# Mutating a minibinder against a bacterial PurM-like protein

The target is a bacterial PurM-like N-terminal domain-containing protein.

Target sequence: MGYRGRDVEVVALSPEQCLVVACDACGAIGAKELDAVQVSPYIVGIFTTRVALMEILATGAEPVALTVTVANEPFPTGGEVIAGVRDELATIGKRDLPLAISTEKNIPTRQTGVGITLVGAVEKERLRVGCSRPGDCVYSLGWPKVGAEVVVDDGKAIARADHVQALLAHPGVHEVLPVGSKGIRAEAEKLAAAVHCRICEWQSVAGLDLDKSAGPSTCLVFTAGPKPPEIAGAPIHYLGRLSESAG

Starting binder: GRAELFERFIDVLVKDFGVPTREKARKLLEKYLKKYSKILKKLGGGASINEIYRAAMKVAKDESEAEQAAASLALLALMMLRNDDDDDDR

Structure prediction before any mutation:
Amino acid sequence: MGYRGRDVEVVALSPEQCLVVACDACGAIGAKELDAVQVSPYIVGIFTTRVALMEILATGAEPVALTVTVANEPFPTGGEVIAGVRDELATIGKRDLPLAISTEKNIPTRQTGVGITLVGAVEKERLRVGCSRPGDCVYSLGWPKVGAEVVVDDGKAIARADHVQALLAHPGVHEVLPVGSKGIRAEAEKLAAAVHCRICEWQSVAGLDLDKSAGPSTCLVFTAGPKPPEIAGAPIHYLGRLSESAG
Amino acid sequence: GRAELFERFIDVLVKDFGVPTREKARKLLEKYLKKYSKILKKLGGGASINEIYRAAMKVAKDESEAEQAAASLALLALMMLRNDDDDDDR
Repeated sequence: MGYRGRDVEVVALSPEQCLVVACDACGAIGAKELDAVQVSPYIVGIFTTRVALMEILATGAEPVALTVTVANEPFPTGGEVIAGVRDELATIGKRDLPLAISTEKNIPTRQTGVGITLVGAVEKERLRVGCSRPGDCVYSLGWPKVGAEVVVDDGKAIARADHVQALLAHPGVHEVLPVGSKGIRAEAEKLAAAVHCRICEWQSVAGLDLDKSAGPSTCLVFTAGPKPPEIAGAPIHYLGRLSESAG
Repeated sequence: GRAELFERFIDVLVKDFGVPTREKARKLLEKYLKKYSKILKKLGGGASINEIYRAAMKVAKDESEAEQAAASLALLALMMLRNDDDDDDR
């Protein structure tokens, strides 16, 4: 289990400073013979980075360093993965983040395996975890997408790392949680439970399947006051309201 | 656009793969763009991504790491640009 139900760990460095650590892994997705999903390793670099990056950013932490481990040959797999990592980091102005890179230079492999760890830093008092309150409105951002749906998306339908930054910069937003394989409903309930709340007044939103996997963080859940922030081109939907749990 | 994509890949070659200068990275990228344009035309539209990459890596198999990195990113650039052109054409 991660820190307060999140897919991160938080490590105190001092009374004032924390490291926040997130990771993601991608297996059998790439351009190798036995990959179950055939895509360029560049795409793997993008989305594996995005998952870890959105978890870090959602805590309010600033990225500090990233590791990339590629259980495959440095070329072409490693090279393409790194290009994807750099392009994803560039979306939030972090193209030059220090990377520690390891690839498999000796053993031939027939299936892609990539792991990414991202380390961020944040002042303890600025950590944006557990900041939701009874009475908050609960929203989603993005349409849940999986597999090939993610690859063909034009970037307007799914959540991105810059959406997390924009939400947390808005004074009315209290907390942001990326949504992956468990789907919007499960993650929204997890966010509520972490602050001893439940979600009431659930809304039915046409076309939004709250139980569908959101794949590689293609959705966010966030809590805010009564007016949702407007983010250009981002599909935001009201889901319900936080209410204190009876006990 | 195209120019921005190539500059990003040149950055990766210099920063992450030890190519000593941007000029050398650009020359290597251009070298392999030309080679892989010919290979992609020869393979045709029915080849899987795995088949394309395997054929392409035979060209750079015994070359230096800098050459192999440039070859990899050149192929990636061509694959990305073909998809954009196909969408525009249809």

All structures and binding effects described here are computed, and none has been measured in a lab.

## 1. Y36F

Y36F is predicted to improve binding. In binder helix 2, Y36 has no stable contact with the target, whereas F36 rests against target F75. Only a hydroxyl is removed, so the likely benefit is a less polar side chain at this spot. Contacts shift elsewhere too: binder E65 gains a hydrogen bond to target T103, while binder I49 loses target Q38 and S40. This variant becomes the reference.

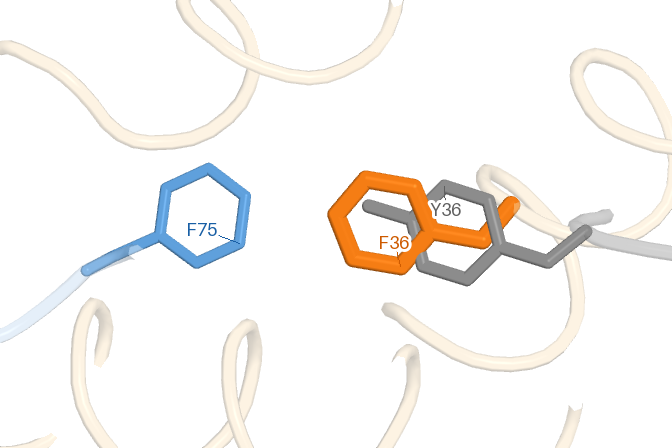
Y36F beside target F75, with the old side chain gray, the new one orange and the target blue. These views use one predicted model apiece and draw its polar contacts as dashes; the discussion ignores those that don't recur across predictions.

## 2. F17W

Relative to the reference, F17W is expected to bind better. F17 in binder helix 1 lies against target G79 and I82. Tryptophan keeps both and also reaches target G78 and T103, which suggests that its larger ring covers this surface more fully. The reference now carries F17W/Y36F.

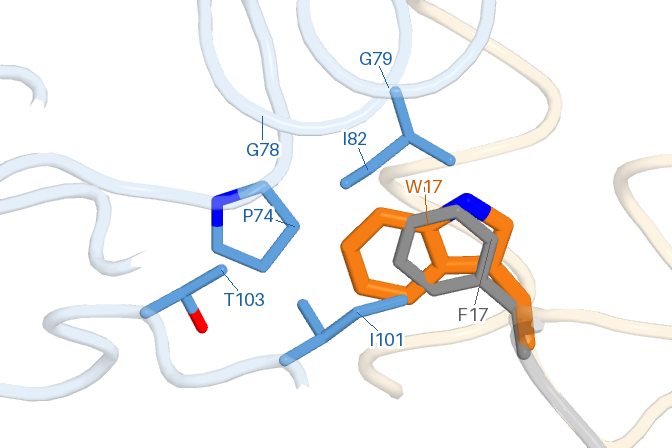
F17W with target G78, G79, I82 and T103.

## 3. L76E

The L76E variant is predicted to bind about as well as the reference. L76 in binder helix 4 contacts target Y42 and E80. Glutamate keeps these contacts and adds a hydrogen bond to target S40, but puts a negative charge near target E80. Some polar contacts elsewhere also disappear, so gains and costs may cancel. The binder keeps L76.

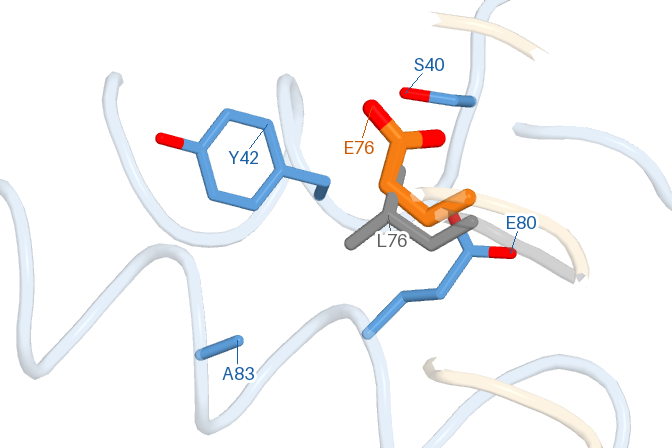
L76E with target S40, Y42 and E80.

## 4. R8H

R8H is predicted to impair binding severely. R8 in binder helix 1 forms a salt bridge with target D87 and lies against target R95, despite their like charges. The variant cannot be placed reliably on the target, so its contacts are unknown. Histidine, being shorter and mostly neutral, probably cannot sustain the bridge. R8 stays.

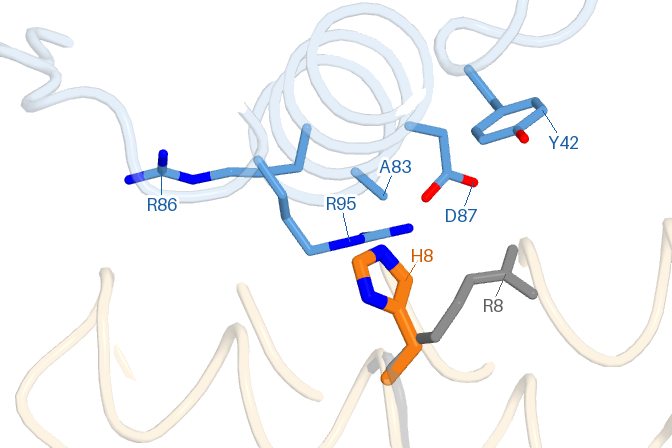
R8H overlaid on the reference pose, with target D87 and R95.

## 5. D16Y

Compared with the reference, D16Y is expected to bind far worse. D16 in binder helix 1 touches target I82 and I101 and makes a salt bridge with target R86. With tyrosine, no convincing complex emerges. Either the lost charge or the added bulk could be responsible, and the mutation is dropped.

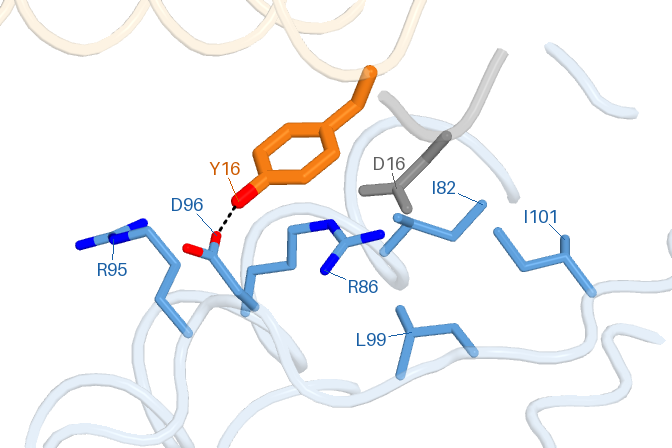
D16Y with target I82, R86 and I101.

## 6. D16N/F36M/I49V

The D16N/F36M/I49V variant is a much weaker binder in the prediction, and its placement is uncertain. D16N neutralizes the partner of target R86, F36M removes a ring beside target F75, and I49V shortens a helix 3 side chain that touches target A31 and V39. The missing charge is a plausible cause, but the effects cannot be separated. None is kept.

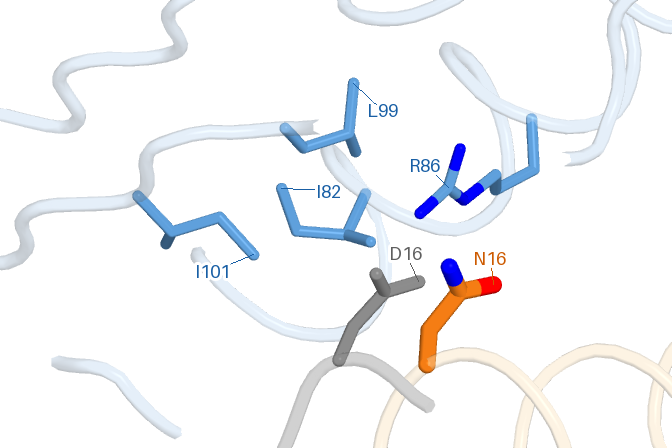
D16N with target I82, R86 and I101.

## 7. Y53G/E65Q/A71R

Y53G/E65Q/A71R sharply reduces predicted binding and leaves no dependable model of the complex. In the reference, Y53 of helix 3 covers target A31, P41 and P76 and hydrogen-bonds to target E80. In binder helix 4, E65 pairs with target K105, and A71 sits against target F75.

The variant deletes the ring, neutralizes the glutamate and puts a long charged side chain in place of a methyl group. Any of these might do the damage. The reference stands.

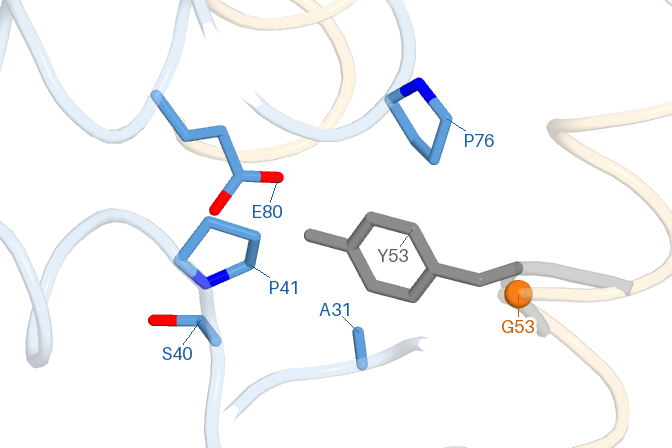
Y53G overlaid on the reference pose, with target A31, P41, P76 and E80.

## 8. D16Q

Relative to the reference, D16Q is predicted to bind far worse, again without a trustworthy pose. Glutamine can hydrogen-bond, but it is longer than aspartate and offers target R86 no negative charge. Every replacement so far has been neutral, which suggests that the salt bridge matters, although size may contribute. The binder retains D16.

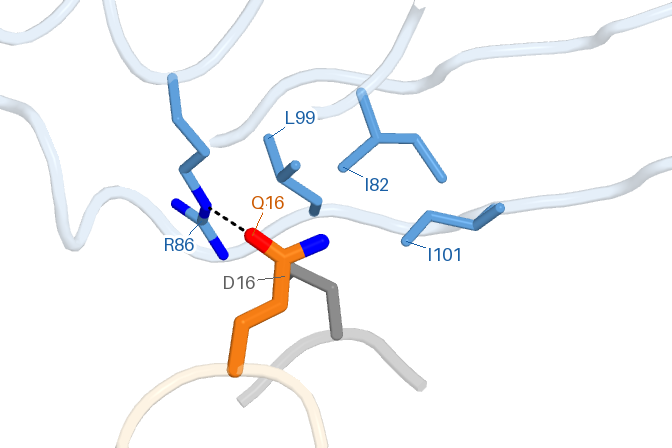
D16Q with target I82, R86 and I101.

## 9. I49L/N50Q/D85E

The I49L/N50Q/D85E variant is modelled as a stronger binder than the reference. In binder helix 3, L49 keeps the contact with target V39 but loses target A31. Binder N50 lies against target Q38, whereas Q50 only grazes that residue and target E33. Binder position 85, in helix 4, has no lasting contact before or after.

Binder W17 does pick up target P74, but the contacts do not clearly explain the gain, and no single mutation can take the credit. All three join the reference.

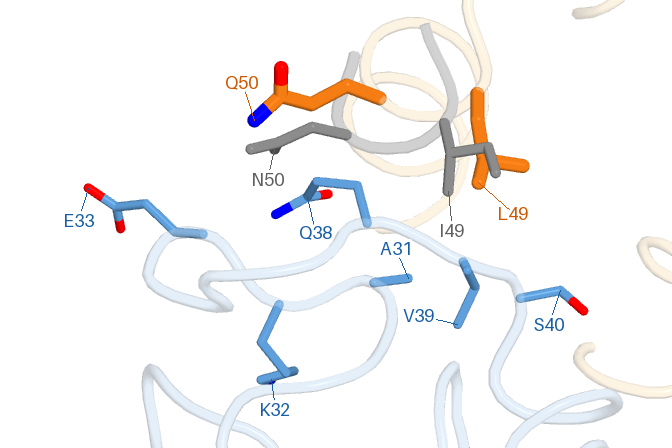
I49L and N50Q with target A31, E33, Q38 and V39.

## 10. A56G

A56G makes little difference to predicted binding. In binder helix 3, alanine and glycine alike only brush target F75, so the methyl group probably adds little to the interface. A56 is retained.

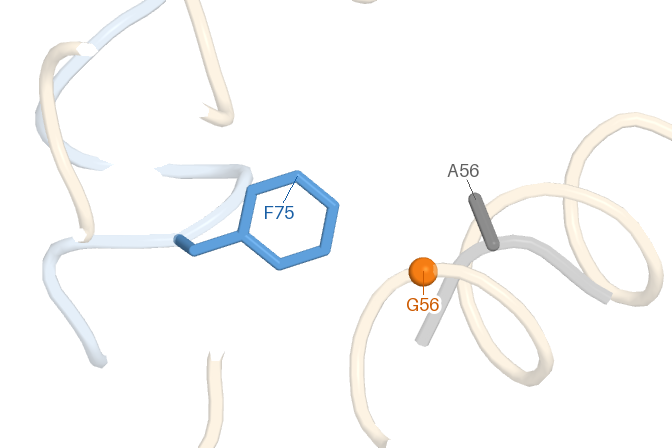
A56G beside target F75.

## 11. M57W

Against the reference, M57W is expected to bind worse. M57 in binder helix 3 rests on target P76, while tryptophan makes only glancing contact with target K32, F75 and P76. The large, rigid ring may be unable to settle where a flexible chain can. M57 stays.

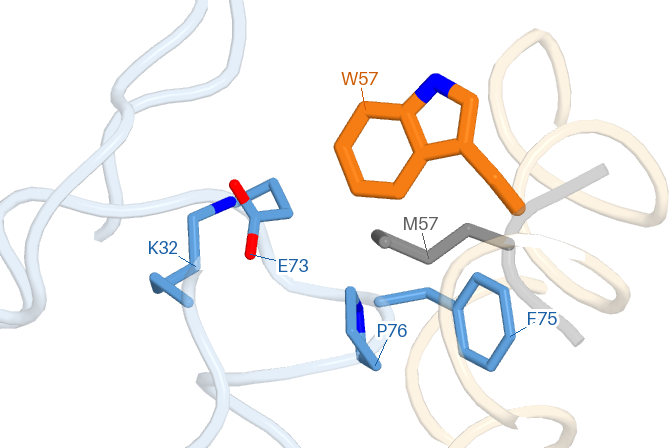
M57W with target K32, F75 and P76.

## 12. M80F

The M80F variant is predicted to be a weaker binder than the reference. Both side chains meet target Y42 from binder helix 4. Binder W17 loses target P74, but that also happens with the harmless A56G, so the contacts leave the decline unexplained. Methionine may simply conform better to the tyrosine ring, and it is kept.

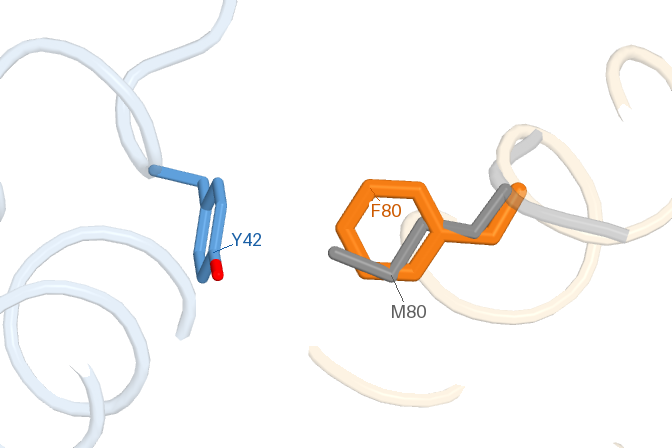
M80F beside target Y42.

## 13. F36L

F36L is expected to leave binding about the same. Leucine at this helix 2 position loses the steady contact with target F75, so that contact appears dispensable. The advantage of phenylalanine over tyrosine may therefore come mainly from shedding the hydroxyl, which leucine also lacks. The reference keeps F36.

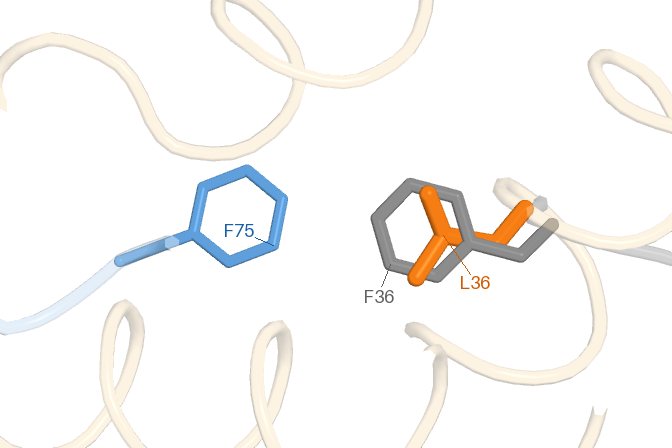
F36L beside target F75.

## 14. S72A/M80F/D88R

Relative to the reference, S72A/M80F/D88R is predicted to bind worse. All three sites are in binder helix 4. S72 touches target G79 and hydrogen-bonds to the backbone of target P74, and alanine trades that bond for contact with target F75 and P76. Binder F80 still meets target Y42, and position 88 has no stable target contact either way.

Since M80F is unfavorable alone, it could account for the decline without the others. None is carried forward.

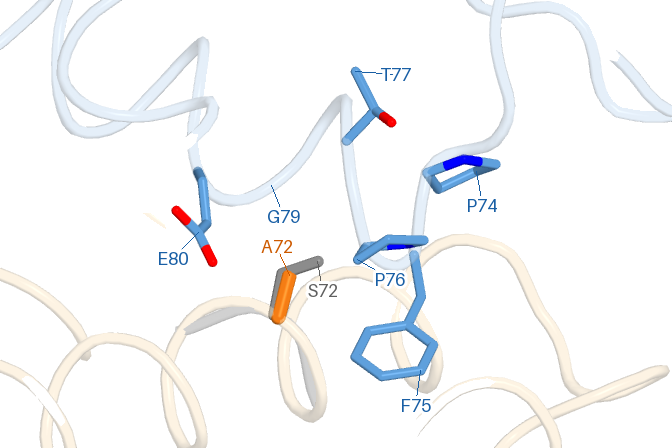
S72A with target P74, F75, P76 and G79.

## 15. Q68V

The Q68V variant is computed to be a far weaker binder, with no reliable bound arrangement. Q68 in binder helix 4 lies along target P74 and F75 and hydrogen-bonds to the backbone of the latter. Valine cannot make that bond, and its short, branched side chain is less suited to a helix. Both may contribute, and Q68 remains.

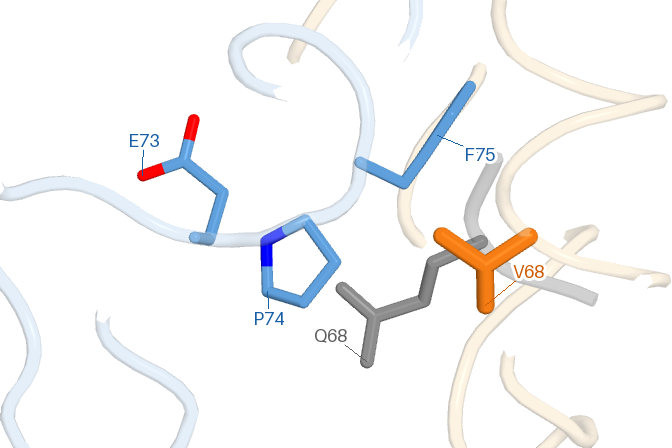
Q68V with target E73, P74 and F75.

## 16. M57E

M57E has little effect on predicted binding. Glutamate gives up methionine's contact with target P76 and merely skims target F75. This helix 3 contact thus seems optional, which points to bulk or shape as the trouble with M57W. The reference is unchanged.

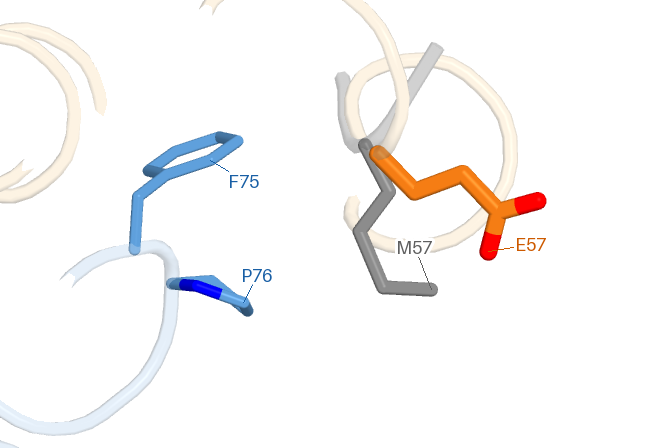
M57E with target F75 and P76.

## 17. L75V

L75V is predicted to impair binding. Both leucine and valine touch target F75 from binder helix 4. In the variant, binder F36 loses that ring, while binder Q50 gains hydrogen bonds to target Q38 and the backbone of target K32. F36L tolerates the same lost contact, so valine's shorter reach or lower helix propensity is the likelier cause. L75 is kept.

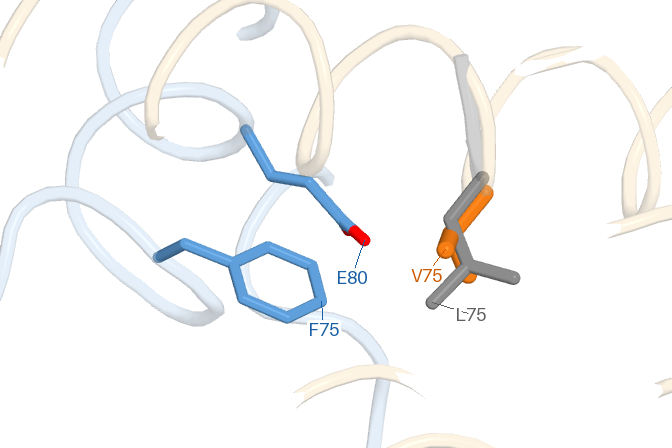
L75V with target F75 and E80.

## What this target wants from a binder

The best design is variant 9, which carries F17W/Y36F/I49L/N50Q/D85E. It is predicted to bind far better than the start, with a confidently modelled interface.

Final binder: GRAELFERFIDVLVKDWGVPTREKARKLLEKYLKKFSKILKKLGGGASLQEIYRAAMKVAKDESEAEQAAASLALLALMMLRNDEDDDDR

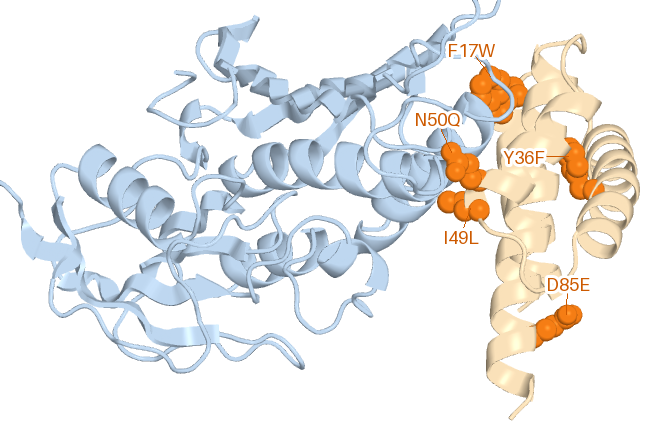
The final complex, with the target pale blue, the binder pale orange and the side chains that differ from the start as orange spheres.

In binder helix 1, the predictions favor complementary charges, with R8 facing target D87 and D16 facing target R86. They also favor a broad aromatic side chain, W17, over target G78, G79 and I82.

Around target P74 and F75, they favor binder Q68 with its hydrogen bond to the backbone, leucine at binder position 75, and a nonpolar phenylalanine or leucine at 36. Against target Y42, flexible binder M80 is preferred to phenylalanine. Binder Y53, E65 and A71 look worth preserving and L49/Q50/E85 worth adopting, although each set is supported only as a group.

Binder positions 56, 57 and 76 tolerate A56G, M57E and L76E without a predicted gain. The changes to avoid are neutral replacements for binder R8 or D16, valine at 68 or 75, and bulky rings in place of the methionines at 57 and 80.